Researcher: What surface does this minibinder cover on the Thermaceae copper chaperone PCu(A)C?

The target sequence: MHRIVGWMLALSLSPLGLAHSLKIENAWVRLLPGSTTAAYMTLINPALEEVKIVGVSSPIAARVSLHTTSSTEPMGHGEMTGMKPLDSLTIPPKGRLELKPGGIHLMLEGLKQPLKLGQKVRLVLRFADGDTQALEATVRNQ

The 91-residue starting design: SEENEKQKRKVRGLKYNVVFLYDRSSENNKDYFKMVLMRILDRIEELRLSEEEKEKVKEMKKEVASGDFERFEKVLAKVYILLDRIKKRLQ

Modeller: It covers a face of beta strands and the adjoining loops, where methionines and prolines lie among charged and polar side chains. The structures and effects described here come from prediction rather than measurement, and real binding may differ.

Researcher: Binder Asn17, in helix 1, rests against target Met75 and Thr81. True or false: Asn17Asp would cost some binding.

Modeller: False; binding is predicted to be retained. Aspartate keeps the Met75 contact, so losing the one with Thr81 seems to matter little. Only improvements are carried forward, so the starting design stays.

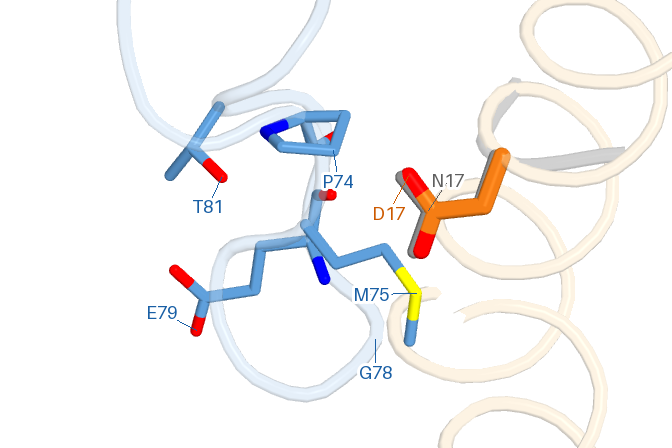
Asn17Asp near target Met75 and Thr81, with the old side chain gray, the new one orange and target residues blue. Only one of the repeated predictions is pictured each time, with dashes for its possible hydrogen bonds; the text follows the consensus of the predictions, so the two can differ.

Researcher: Binder Asp23, in helix 1, forms a salt bridge with target Arg30, hydrogen-bonds to Tyr40 and touches Pro101. Is binding preserved, improved or reduced following Asp23Glu?

Modeller: Reduced, by prediction, and the variant cannot be placed reliably on the target. Glutamate keeps the charge, so its extra length may be the problem.

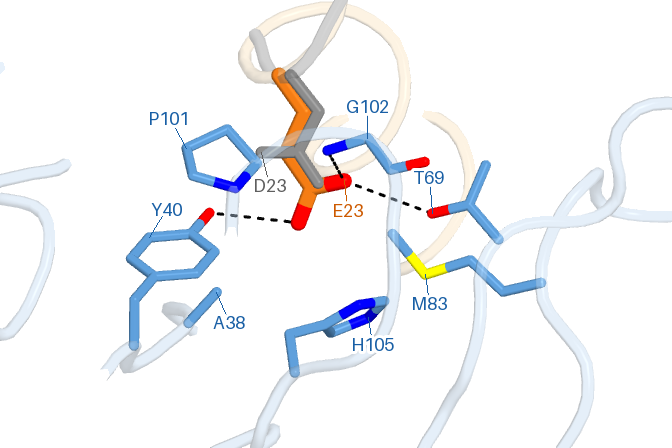
Asp23Glu with target Tyr40, Pro101 and Gly102.

Researcher: Binder Ala77, in helix 4, grazes target Pro33. Could Ala77Arg cost the binder some grip?

Modeller: No, the modelled grip stays as before. Arginine also only grazes Pro33, apparently adding little, although binder Asp23 now leans on target Tyr40.

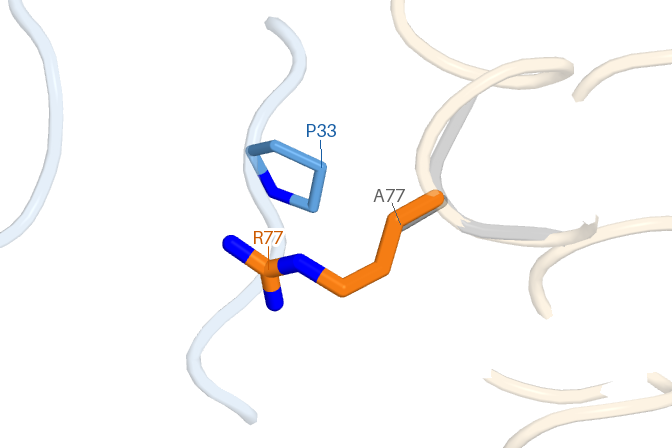
Ala77Arg beside target Pro33.

Researcher: Back to binder Asn17, against target Met75 and Thr81. True or false: Asn17Arg would weaken binding.

Modeller: True, some predicted binding is lost, and no dependable bound arrangement emerges. Since aspartate is tolerated, arginine's bulk or positive charge may suit this loop poorly.

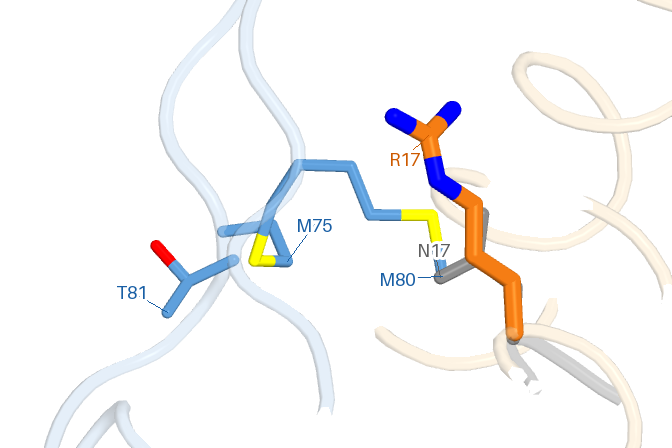
Asn17Arg with target Met75, Met80 and Thr81.

Researcher: Binder Tyr22, in helix 1, lies against target Leu32. Does Tyr22Met preserve, improve or reduce binding?

Modeller: It greatly reduces predicted binding and leaves the binder's placement uncertain. A flexible methionine probably cannot replace the broad, rigid surface of the ring.

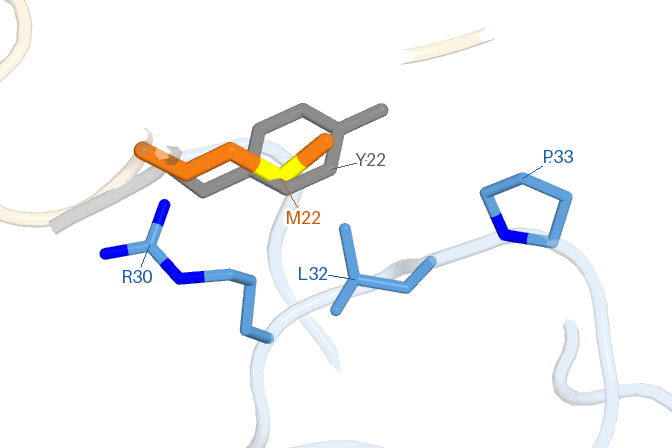
Tyr22Met with target Arg30, Leu32 and Pro33.

Researcher: Binder Arg12, in helix 1, makes a salt bridge with target Glu109, close to the like charge of target Arg63. Could Arg12Lys loosen the grip?

Modeller: Yes, the computed grip loosens, with no trustworthy pose to inspect. Both residues are positive, so arginine's reach or its branched hydrogen-bonding tip may matter.

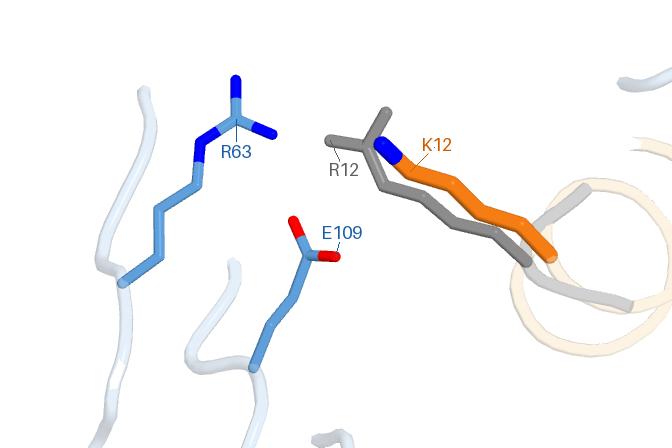
Arg12Lys with target Arg63 and Glu109.

Researcher: Binder Val36, in helix 2, contacts target Met75. True or false: Val36Phe would cost some binding.

Modeller: False; binding is expected to hold. Phenylalanine merely brushes target Met80. Binder Arg43 gains contact with target Gly78 while binder Tyr16 loses target Met83, so the changes may cancel out.

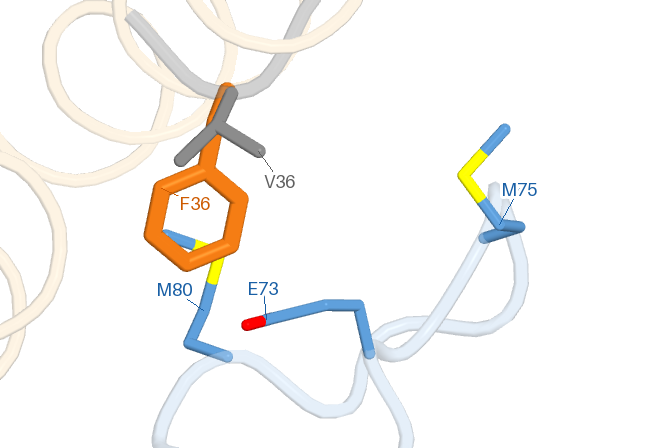
Val36Phe with target Glu73, Met75 and Met80.

Researcher: Binder Lys15, in helix 1, hydrogen-bonds to target Ser35 and Thr36. Is binding preserved, improved or reduced following Lys15Leu?

Modeller: Greatly improved in the prediction, making this the best design so far. Leucine only skims Thr36, but contacts appear elsewhere: binder Phe20 meets target Pro74, binder Ile40 meets target Met75, and binder Arg43 hydrogen-bonds to that methionine's backbone. Stripping water from a charged lysine may cost more than its hydrogen bonds repay, and leucine may let the helices settle better.

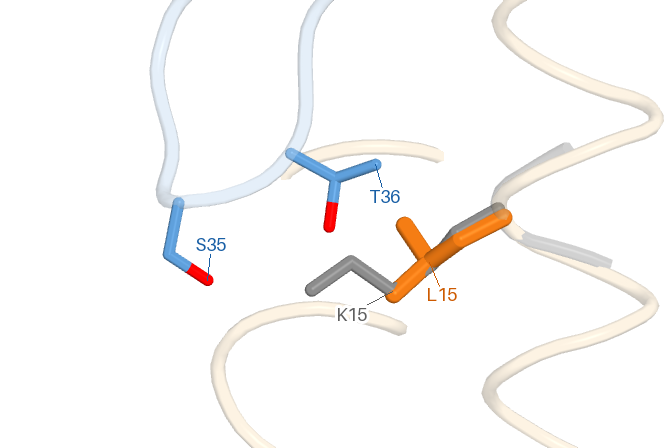
Lys15Leu with target Ser35 and Thr36.

Researcher: With Leu15 carried forward, binder Ala77 has no consistent target contact. Could Ala77Thr cost some grip?

Modeller: No, the predicted grip tightens, and this becomes the best design so far. Threonine lightly touches target Pro33, while binder Asn17 loses a hydrogen bond to target Thr81 and binder Arg43 lets go of target Met75. These contacts do not explain the gain.

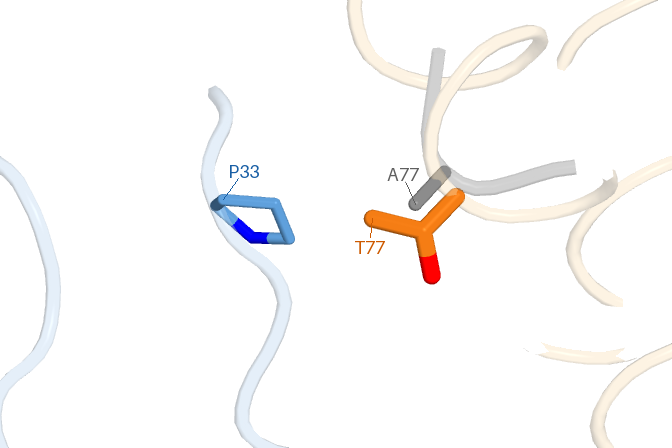
Ala77Thr beside target Pro33.

Researcher: In the design carrying Lys15Leu + Ala77Thr, binder Arg39 in helix 2 lies against target Met75. True or false: Arg39Asp would weaken binding.

Modeller: True, and the predicted loss is large. Aspartate makes only glancing contacts along the target's Met75 loop. Binder Arg43 gains a hydrogen bond to the target backbone at Gly78, while binder Asn17 loses one at Gly82. A short acid probably cannot cover methionine as arginine's long chain does, and the charge reversal may contribute.

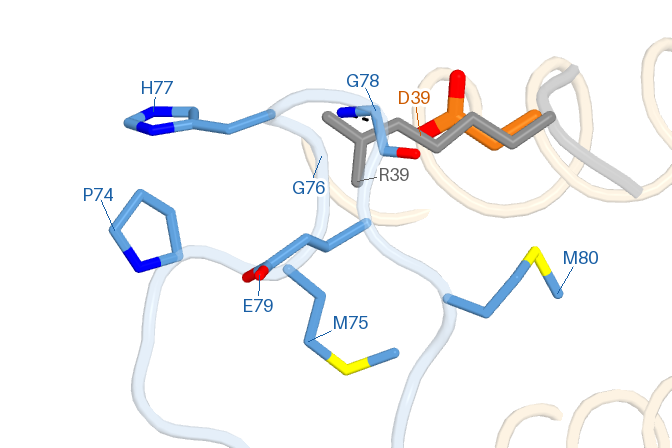
Arg39Asp with target Met75, Gly76, His77, Gly78 and Met80.

Researcher: Binder Ile81, in helix 4, sits against target Pro33. Does Ile81Lys preserve, improve or reduce binding?

Modeller: It reduces modelled binding. Lysine still sits against Pro33, so the contacts offer no clear cause. A branched, nonpolar side chain may simply suit the proline ring better.

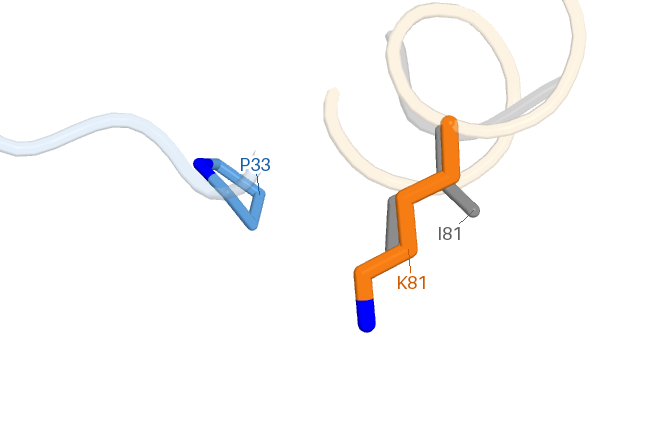
Ile81Lys beside target Pro33.

Researcher: Binder Asn17 now touches target Met80 and Thr81, hydrogen-bonding to their backbone and to that of Gly82. Could Asn17Ala loosen the grip?

Modeller: No, the expected grip is about the same. Alanine gives up those bonds and only brushes Met80 and Thr81. The bonds may contribute little overall because water can satisfy the same groups.

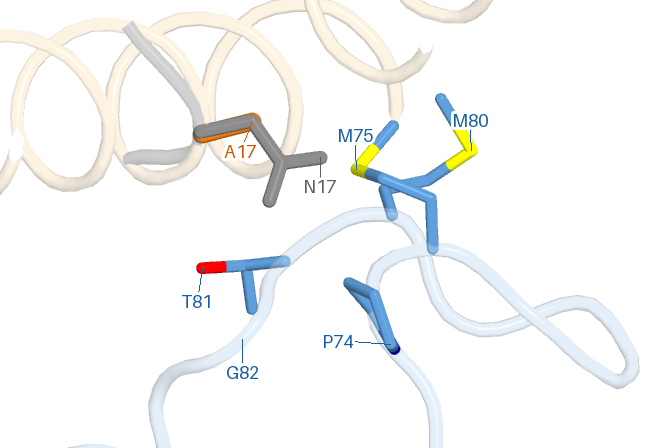
Asn17Ala with target Met80, Thr81 and Gly82.

Researcher: Binder Gly13, in helix 1, just reaches target Thr81. True or false: Gly13Ala would cost some binding.

Modeller: False; computed binding is retained. Alanine makes faint contact with target Met80, suggesting room for a methyl group but little reward for it.

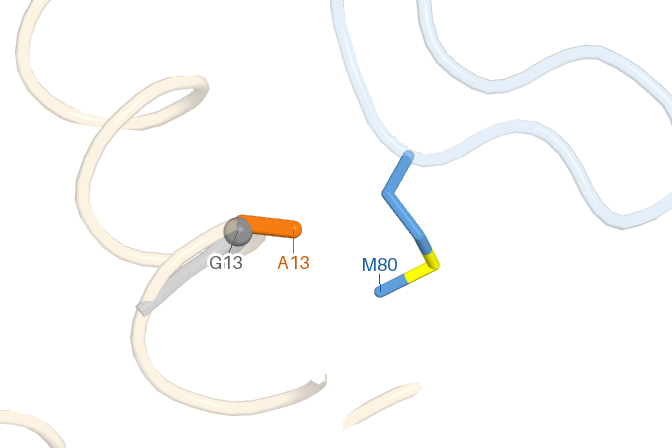
Gly13Ala beside target Met80.

Researcher: Binder Asp23 still pairs with target Arg30 and contacts Tyr40 and Pro101, and now also hydrogen-bonds to the target backbone at Gly102. Is binding preserved, improved or reduced following Asp23Gln?

Modeller: Reduced, by prediction. Glutamine keeps the Tyr40 and Gly102 hydrogen bonds and the Pro101 contact, but loses the salt bridge. Binder Tyr22 also leaves target Arg30, and binder Asn17 loses its bond to target Gly82. Taken with the glutamate variant, this suggests the site prefers a short acid.

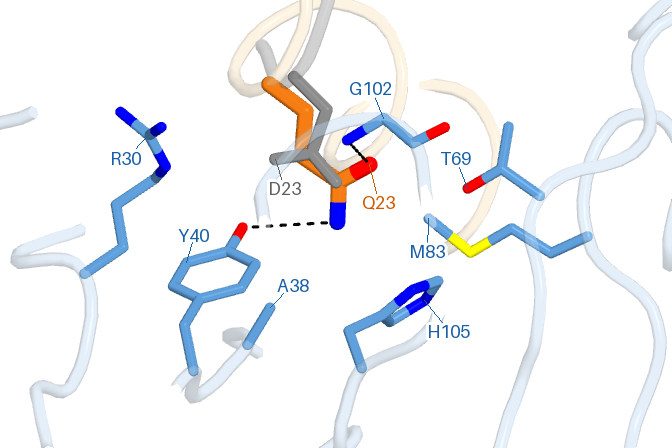
Asp23Gln with target Arg30, Tyr40 and Gly102.

Researcher: Binder Tyr80, in helix 4, lies across target Leu32, Pro33, Gly34 and Thr36, and hydrogen-bonds to the Thr36 backbone. Could Tyr80Ala cost some grip?

Modeller: Yes, the modelled grip loosens sharply. Alanine keeps only a light touch on Pro33. Binder Val19, Tyr22 and Thr77 gain contacts on that loop, but binder Arg12, Tyr22 and Asp23 lose packing against target Glu109, Arg30 and Tyr40, respectively. The ring probably anchors the loop and helps seat the whole binder.

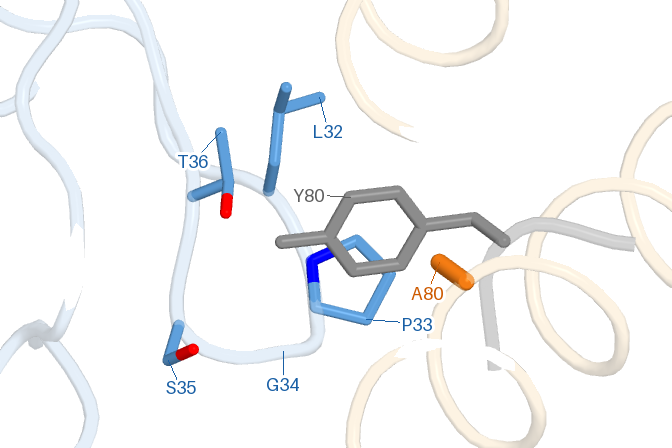
Tyr80Ala with target Leu32, Pro33, Gly34 and Thr36.

Researcher: Binder Leu15 now rests against target Thr36. True or false: Leu15Arg would weaken binding.

Modeller: True, predicted binding falls steeply. Arginine hydrogen-bonds to target Ser35 and Thr36, as lysine does, while binder Lys87 loses its bond to Thr36 and binder Arg12 loses packing against target Glu109. Both positive residues fare much worse than leucine, consistent with a penalty for partly burying a charge here.

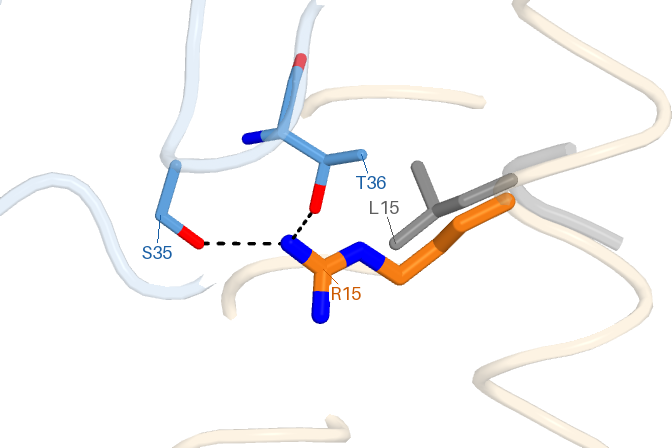
Leu15Arg with target Ser35 and Thr36.

Researcher: Which design is best overall?

Modeller: Lys15Leu + Ala77Thr, which is predicted to bind far better than the start and has a confidently modelled interface.

Its sequence: SEENEKQKRKVRGLLYNVVFLYDRSSENNKDYFKMVLMRILDRIEELRLSEEEKEKVKEMKKEVASGDFERFEKVLTKVYILLDRIKKRLQ

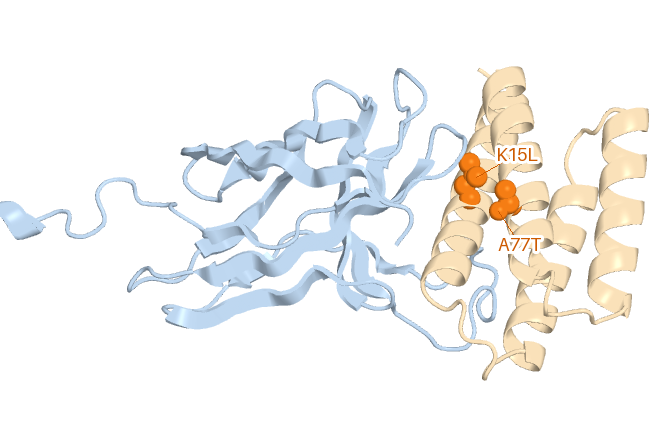
The final complex, with the target pale blue, the binder pale orange and the Lys15Leu + Ala77Thr side chains as orange spheres.

Researcher: What does this target want from a binder?

Modeller: Around the target's Leu32 to Thr36 stretch, the predictions favor tyrosines at binder positions 22 and 80, and nonpolar leucine at 15 and isoleucine at 81. Threonine at 77 also helps, for unclear reasons. On the strands, they favor binder Asp23 facing target Arg30 and binder Arg12 facing target Glu109. Against target Met75, they favor the long side chain of binder Arg39. Binder Tyr16, Val19 and Phe20 also pack into the interface, though no substitution tests them.

Binder positions 13, 17 and 36 tolerate some change without predicted gain. The predictions argue against positive charge at 15 or 81, arginine at 17, aspartate at 39, removing the ring at 22 or 80, and even charge-preserving swaps at 12 and 23. They favor side chains whose length and shape fit the site over those that merely add hydrogen bonds.